Biochemist: The target is a phosphotransferase from Micromonospora, possibly just one domain of it: MADGVPDLRGHRLAEWIRARLTGHDVSVAAGLLDGLDRRLRRLRDCGLPDTLVHGDLHPGNVRGDGTRPVVIDWADAFAGHPAFDILRLTETLDPATAGRLVDAWADRWRADAPGSDPHRAVDLLRPVAPLRLAAVYAMFLAGIEPSEHPYHAHDVPAALAQAAAEAS

The starting design is a 75-residue minibinder: MSSARLRLKGWYEGDRLKVSAELEFDPDPDFDLEFLVELLHWIHISALRFFREFFSSGLPDDEVREEEFTYTRES

A model of the two together, with the target as the first chain:
């Protein structure tokens, strides 16, 4: 992004989400939003440091043509919690494979951050990922012509519904 | 043998942190998802080291800070 990397560390993530969702019907996810600051404090207590999050690293965007190094696009990057990326990486995988990869990811983090609880971090962050996506869609809507809004009207409600489903 | 190279650049424009990142790796015909987990963790640790001073210093810097990290899978 030419305007820099969004800073979504800790309480900034909650502030950023709420600001972008102003004016949208958030009723389906009201419980998650009401408890968001507490959830993020519990997330921080899991002992993993904030870092540069890629935001869109998954098997589908690491394919190459076999002749040149693969260059990865950082358009979705932000400063924030590393569990965002393992959630994105495993999003479309079957539960057994996703669980195995989360275990491998967690083991590496325990080695570098002794006493941390990476599995709990993933569980705490799981509903927050689609909630952040709802805010991203809301920001996109604010940046386009009003005549285009009907073509994208479903994006924010759908992401909020997903976040509510992951929280329950 | 799979390897990856991460180049990070960081600078402030006013109070806004600007980042340029390039991640390159050779195609791996025996691609596996565990390698992606290895890369992901390595990226995060490298970025943590690179940006820790930015996040803690709080001072504007007119110069572009740049660093390159290399990862080679040992298996």
């Amino acid at each position: 992004m030419a305007d820099g990397v969004p800073d979504l560390r800790g309480h900034r993530l909650a502030e950023w989400i709420r600001a972008r969702l102003t004016g949208h019907d958030v009723s389906v996810a009201a419980g998650l939003l009401d408890g968001l600051d507490r959830r993020l404090r519990r997330l921080r207590d899991c002992g993993l440091p904030d870092t540069l999050v890629h935001g869109d690293l998954h098997p589908g965007n690491v394919r190459g043509d076999g002749t040149r190094p693969v260059v990865i696009d950082w358009a979705d990057a932000f400063a924030g919690h590393p569990a965002f990326d393992i959630l994105r990486l495993t999003e479309t995988l079957d539960p057994a494979t996703a669980g195995r990869l989360v275990d491998a990811w967690a083991d590496r983090w325990r080695a570098d951050a002794p006493g941390s609880d990476p599995h709990r971090a993933v569980d705490l962050l799981r509903p927050v990922a689609p909630l952040r996506l709802a805010a991203v869609y809301a920001m996109f809507l604010a940046g386009i012509e009003p005549s285009e809004h009907p073509y994208h009207a479903h994006d924010v409600p759908a992401a909020l519904a997903q976040a509510a489903a992951e929280a329950s | 043998m799979s390897s990856a190279r991460l180049r990070l650049k960081g600078w402030y424009e006013g109070d806004r942190l600007k980042v340029s990142a390039e991640l390159e790796f050779d195609p791996d015909p025996d691609f596996d998802l565990e390698f992606l987990v290895e890369l992901l963790h390595w990226i995060h640790i490298s970025a943590l080291r690179f940006f820790r001073e930015f996040f803690s210093s709080g001072l504007p810097d007119d110069e572009v800070r740049e660093e390159e990290f290399t990862y080679t899978r040992e298996s």

How does it sit?

Structural biologist: The binder's second strand pairs with the target's backbone at Val70 and Ile72. Its first helix lays Leu36, Val37 and Leu40 against a largely nonpolar surface that includes the target's Leu57, Val62, Leu89 and Trp105, while binder glutamates meet the target's Arg100 and Arg108. All the structures and binding outcomes here are computed, not measured.

Biochemist: The first step puts Ser2Ile, Ser20Arg and Ala21Pro into the binder. What does that do to binding?

Structural biologist: Predicted binding becomes stronger, so this is now the current lead. On the second strand, Ala21 touched the target's Trp74, and proline reaches Val5 and Leu52 as well. Nearby, binder Val19 gains a backbone hydrogen bond to Val5. Ile2 makes no steady contact and Arg20 only grazes the target. Proline's compact nonpolar ring is a plausible cause, but the replacements came together.

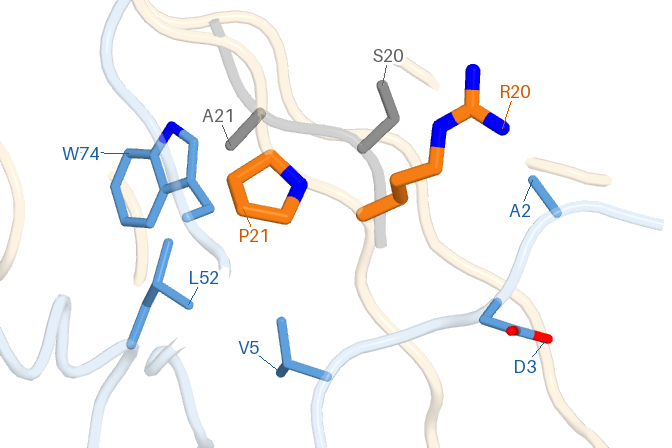
Ala21Pro and Ser20Arg near the target's Val5, Leu52 and Trp74, with old side chains gray, new ones orange and target residues blue. Here and below, any dashes link polar atoms that lie close in one sampled model; a bond that most other predictions lack is treated as absent in the text.

Biochemist: If we make Val19Ile and Glu34Asp in that lead, do we lose affinity?

Structural biologist: No, predicted affinity is kept, and the lead stays as it is. Ile19 retains the backbone bond to the target's Val5. On the helix, the shorter Asp34 gives up contact with the target's Leu101 but still forms the salt bridge with Arg100. Both hydrophobic character at 19 and charge at 34 are preserved, which may be enough.

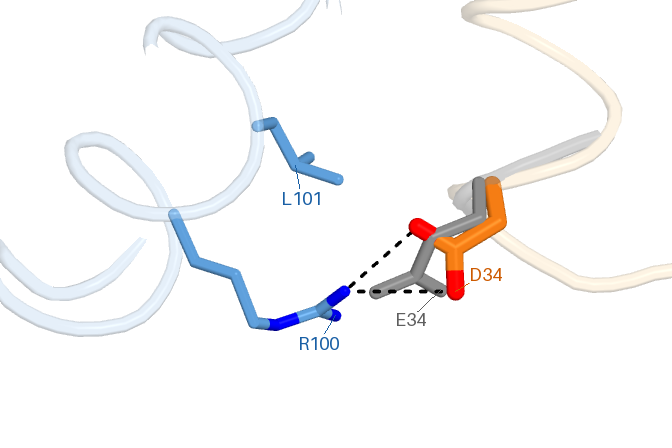
Glu34Asp beside the target's Arg100 and Leu101.

Biochemist: How does a variant with Arg16Met, Phe31Ile and Ala47Leu stack up against the current lead?

Structural biologist: Far behind it in the predictions. Met16 removes a positive charge near the target's Arg12 and touches Gly4, while loop residue Ile31 keeps Arg63 but loses Val62. Leu47 adds the target's Trp74 to its Leu52 contact, yet binder Leu6 loses Trp74, and Val19 and Pro21 both lose Val5. The larger helix side chain may crowd the strands out of position.

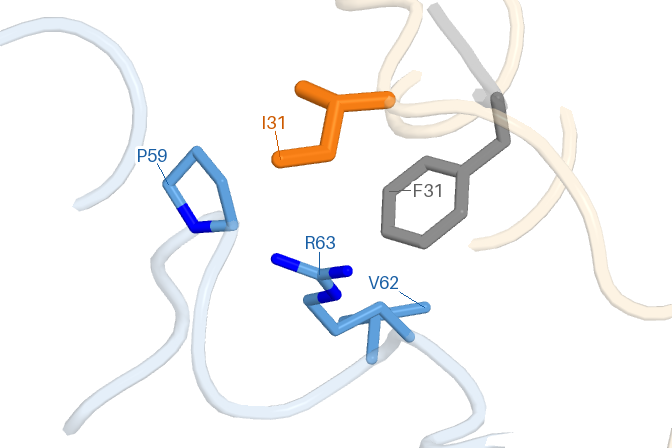
Phe31Ile near the target's Pro59, Val62 and Arg63.

Biochemist: Is it true that Val19Ser with Leu48Ile would leave binding unaffected?

Structural biologist: No, modelled binding drops. Ile48 meets the same target residues as leucine did: Pro49, Thr51 and Trp109. Ser19, however, loses the backbone bond to Val5, and binder Pro21 slips off that residue too. Serine favors strands less than valine does, so I suspect this stretch loosens.

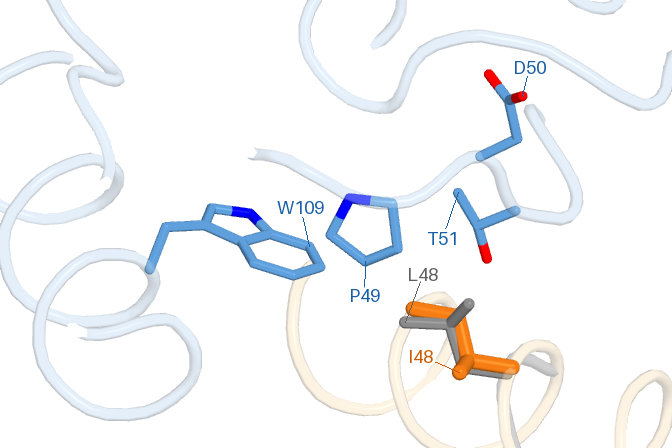
Leu48Ile with the target's Pro49, Thr51 and Trp109.

Biochemist: True or false: combining Leu6Asn, Leu23His and Glu34Asp would outperform the current lead.

Structural biologist: False, it is predicted to do far worse. The complex has no reliable arrangement, so I can't describe new contacts. In the lead, both leucines rest on the target's Trp74, and Leu23 also lies against Ile72. Since Asp34 was tolerated earlier, the likelier trouble is putting polar groups into that hydrophobic cluster.

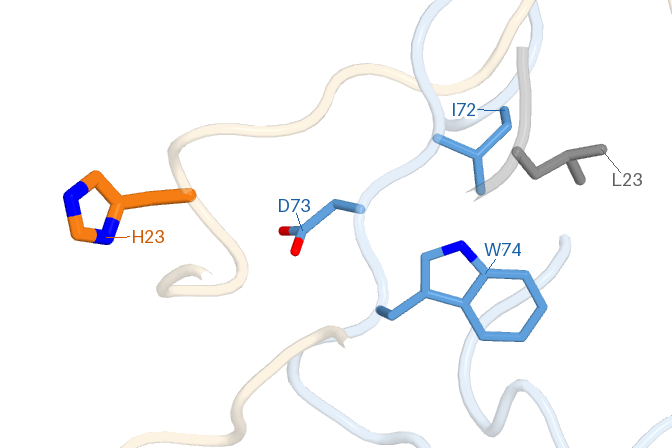
Leu23His, laid onto the earlier design's pose, near the target's Ile72 and Trp74.

Biochemist: Do Glu22Val, Val37Met and Leu40Lys reduce affinity?

Structural biologist: Yes, computed affinity falls sharply. Position 22 only brushes the target's Trp74 either way. Met37 trades the target's Leu101 for Arg108, and binder Glu34 loses its salt bridge to Arg100. Lys40 stays against Leu57 and Asp85, adding hydrogen bonds and a salt bridge with the latter. Those may not repay the cost of stripping water from a charge in a site that held leucine.

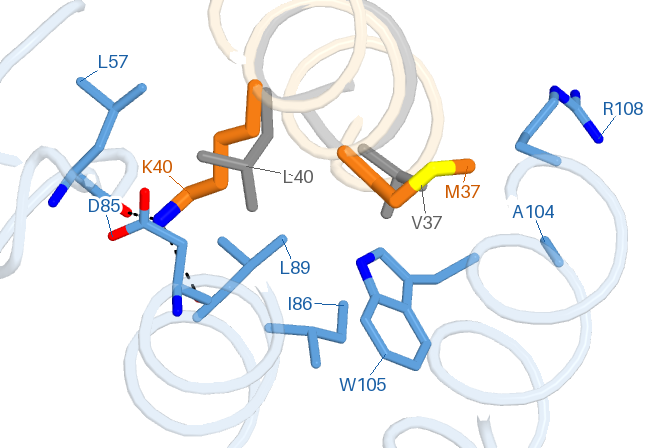
Val37Met and Leu40Lys among the target's Leu57, Asp85, Trp105 and Arg108.

Biochemist: What follows from Glu24Asp, Leu36Asn and Phe55Arg?

Structural biologist: Predicted binding becomes weaker. Leu36 covered the target's Pro59, Val62 and Leu89, whereas polar asparagine keeps only Leu89. Arg55 brings a positive charge close to the target's Arg9, and position 24 remains marginal. Lost hydrophobic contact and charge repulsion could both contribute.

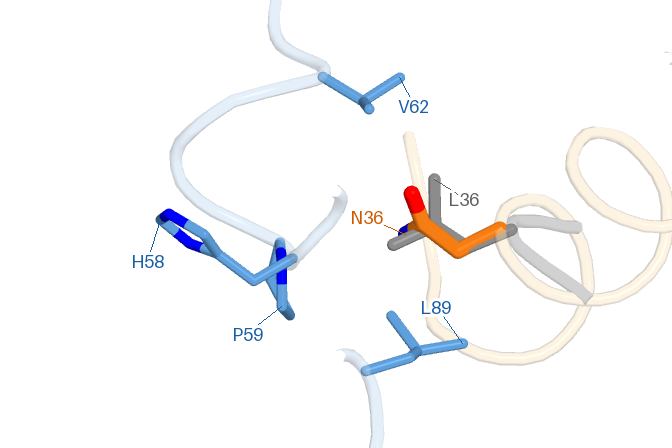
Leu36Asn near the target's Pro59, Val62 and Leu89.

Biochemist: If we make Phe25Leu and Trp42Phe, do we lose affinity?

Structural biologist: No, the prediction is that we gain it, and this becomes the current lead, carrying the first step's replacements too. Leu25 keeps phenylalanine's contacts with the target's Val62 and Ile72 and its backbone bond to Val70. Position 42 has no steady target contact before or after. The gains lie elsewhere on the helix, where Leu39 now meets the target's Leu57 and Ile43 meets Leu52. Smaller side chains may let the helix settle closer, though I can't credit either alone.

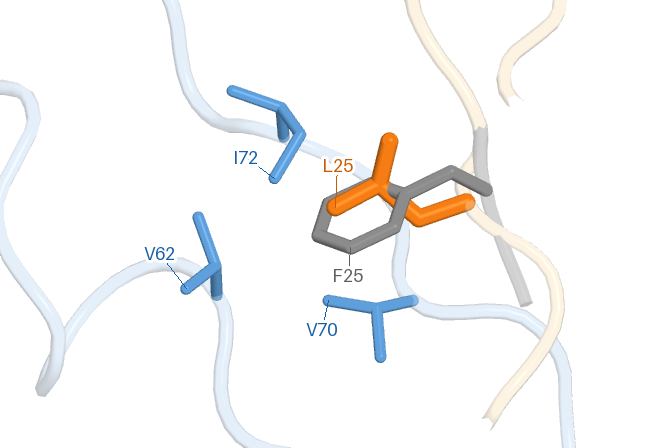
Phe25Leu with the target's Val62, Val70 and Ile72.

Biochemist: How does Asp15Ile with Glu24Gln compare with the current lead?

Structural biologist: It is predicted to fall far behind. Asp15, in a loop, formed a salt bridge with the target's Arg12, and isoleucine makes no steady contact. Gln24 no longer rests on Val71. Binder Leu6 also leaves Trp74, and Leu17 loses Asp7 and Arg9. That suggests a broader shift of the strands, beyond the loss of a charge pair.

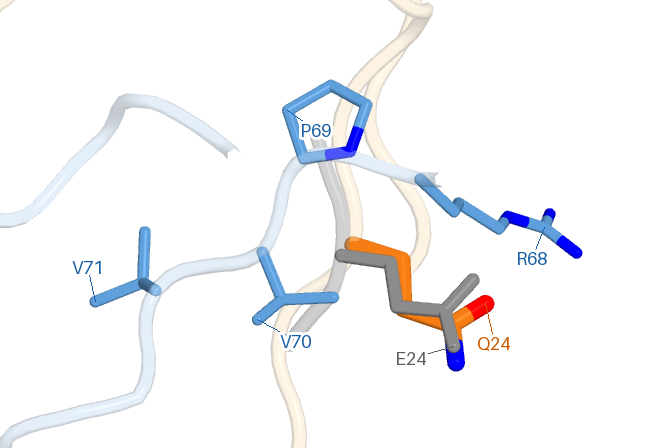
Glu24Gln near the target's Arg68, Pro69, Val70 and Val71.

Biochemist: Would Arg16Phe, Val19Thr and Phe51Ile leave binding unaffected?

Structural biologist: No, binding is expected to drop. Phe16 removes the like charge near the target's Arg12, and Ile51, on the helix, adds Leu52 and Ala79 to its Thr51 contact. But Thr19 touches Val5 without the backbone bond, and binder Asp15 and Leu17 lose their partners. As with serine, a polar residue at 19 accompanies weaker strand pairing, which may outweigh the additions.

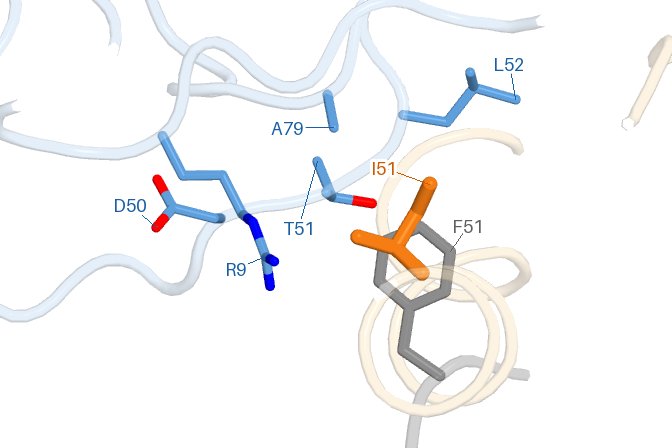
Phe51Ile near the target's Thr51, Leu52 and Ala79.

Biochemist: True or false: Glu22Leu with Leu23Gln would beat the current lead.

Structural biologist: False, the modelled binding is far weaker. Position 22 had little contact to lose. Gln23 gives up both the backbone bond to the target's Ile72 and the packing against Ile72 and Trp74, while the binder's N-terminus finds new contacts around Thr67. Together with the histidine variant, this suggests that 23 needs a nonpolar side chain to seat the strand.

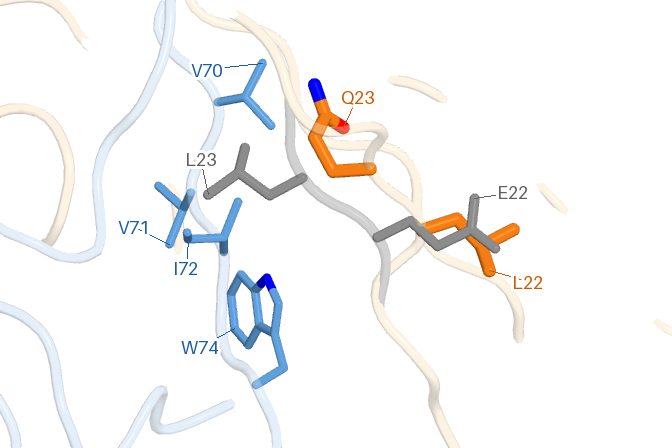
Leu23Gln and Glu22Leu near the target's Val71, Ile72 and Trp74.

Biochemist: Do Glu13Gln and Leu39Glu reduce affinity?

Structural biologist: Yes, it decreases in the prediction. Position 13 has no steady target contact in either form. Leu39 lay against the target's Leu57, and glutamate loses that contact, as one might expect of a charge facing a hydrocarbon side chain. Binder Asp15 and Leu17 also lose their contacts, so the cost may not be purely local.

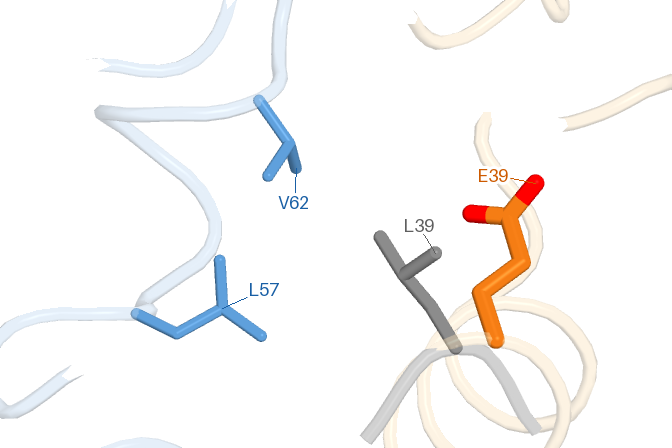
Leu39Glu near the target's Leu57 and Val62.

Biochemist: What consequence do Leu6Glu and Leu33Trp have?

Structural biologist: Predicted binding becomes much weaker, and no dependable pose emerges. Leu6 sat on the target's Trp74, and Leu33, early in the helix, on Leu101. A charge against the indole ring could be costly, echoing the asparagine variant at 6, but tryptophan could also be too bulky at 33.

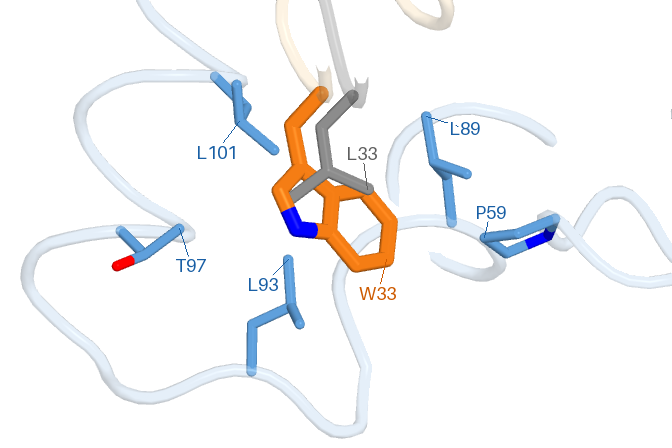
Leu33Trp near the target's Pro59, Leu93 and Leu101.

Biochemist: If we make Leu17Tyr, Arg20His and His41Asp, is affinity lost?

Structural biologist: No, computed affinity holds, and the lead is unchanged. Tyr17 loses the hydrogen bond to the target's Asp7 and only skims Arg9, while position 20 stays peripheral. Asp41 gives up Trp109 and the hydrogen bond to Asp112, now a like-charged neighbor, but forms a salt bridge with Arg108 as binder Glu38 loses its own. These changes may offset each other. The bridge from binder Asp15 disappears too, so it seems dispensable.

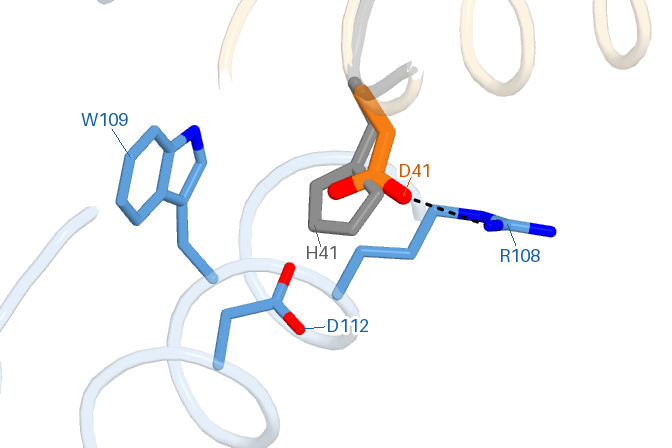
His41Asp among the target's Arg108, Trp109 and Asp112.

Biochemist: Where does Pro21Ile with Leu25Ala stand against the current lead?

Structural biologist: Far behind, by prediction. Ile21 keeps the target's Leu52 and Trp74 but loses Val5, and binder Leu6 loses Trp74. Ala25 retains the backbone bond to Val70 yet no longer reaches Val62 or Ile72. Strand pairing probably needs side-chain packing behind it, with alanine too small to supply that, though Ile21 may share the blame.

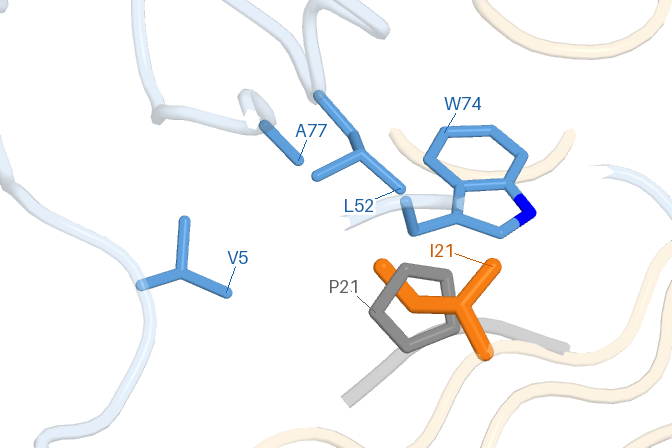
Pro21Ile near the target's Val5, Leu52 and Trp74.

Biochemist: Is it true that Ala4Val, Phe31Ile and Ile45Met would leave binding unaffected?

Structural biologist: Yes, it is essentially unaffected in the model, so they aren't carried forward. Position 4 makes no steady target contact, Ile31 keeps the target's Val62, and Met45 touches Trp109 and Asp112 as isoleucine did. Tolerance of Ile31 here hints that its companions caused the earlier drop, although the lead has changed since.

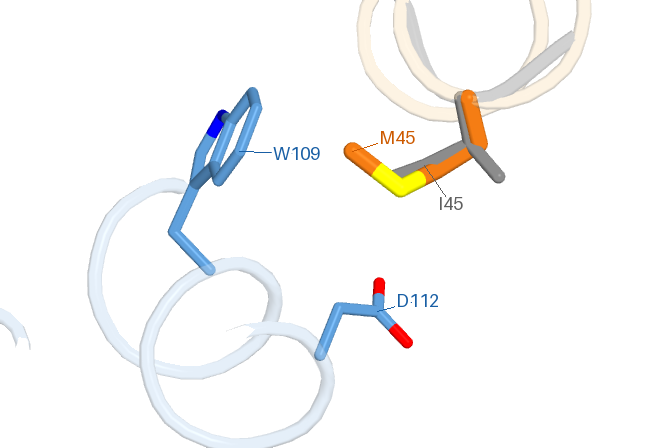
Ile45Met beside the target's Trp109 and Asp112.

Biochemist: True or false: Pro21Phe, Leu23Met and Phe31Glu would outperform the current lead.

Structural biologist: False, the variant is predicted to underperform. Phe21 keeps proline's partners and adds the target's Ala77, and Met23 keeps leucine's. Glu31 exchanges Val62 for Pro59 and a salt bridge with Arg63, while binder Asp15 and Leu17 lose their contacts. With gains as well as losses, the contacts don't clearly explain the decline.

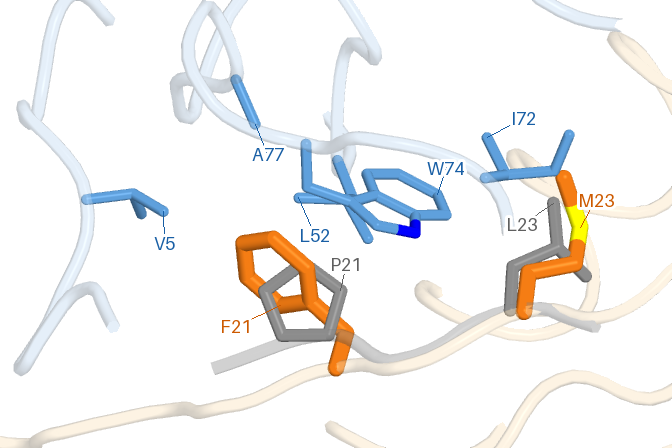
Leu23Met and Pro21Phe near the target's Leu52, Ile72, Trp74 and Ala77.

Biochemist: Which design comes out best overall?

Structural biologist: The one carrying Ser2Ile, Ser20Arg, Ala21Pro, Phe25Leu and Trp42Phe. It is predicted to bind better than the start, with a confidently modelled interface: MISARLRLKGWYEGDRLKVRPELELDPDPDFDLEFLVELLHFIHISALRFFREFFSSGLPDDEVREEEFTYTRES

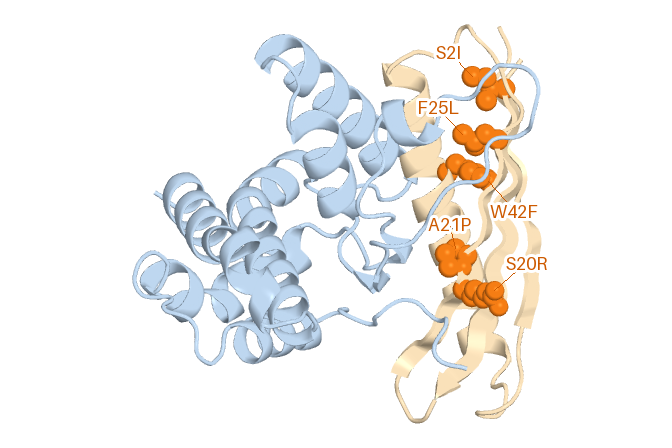
The final complex, with the target pale blue, the binder pale orange and side chains that differ from the start as orange spheres.

Biochemist: So what does this target want from a binder?

Structural biologist: The predictions favor a strand paired with the target's backbone at Val5, Val70 and Ile72, backed by hydrophobic side chains. That means valine or isoleucine at binder position 19, proline at 21, leucines at 6 and 23 against the target's Trp74, and leucine at 25 against Val62 and Ile72. On the helix, they favor medium-sized nonpolar residues at 33, 36, 37, 39 and 40, with an acid at 34 facing the target's Arg100. Binder His44 hydrogen-bonds to Thr51 and Asp85 but was never varied. Positions 31 and 45 appear to accept other hydrophobic residues.

They disfavor polar or charged side chains at binder positions 6, 19, 23, 36, 39 and 40, even where a salt bridge results, and possibly alanine at 25 or extra bulk at 33 and 47. Because the replacements came in groups, each single-position preference remains an inference.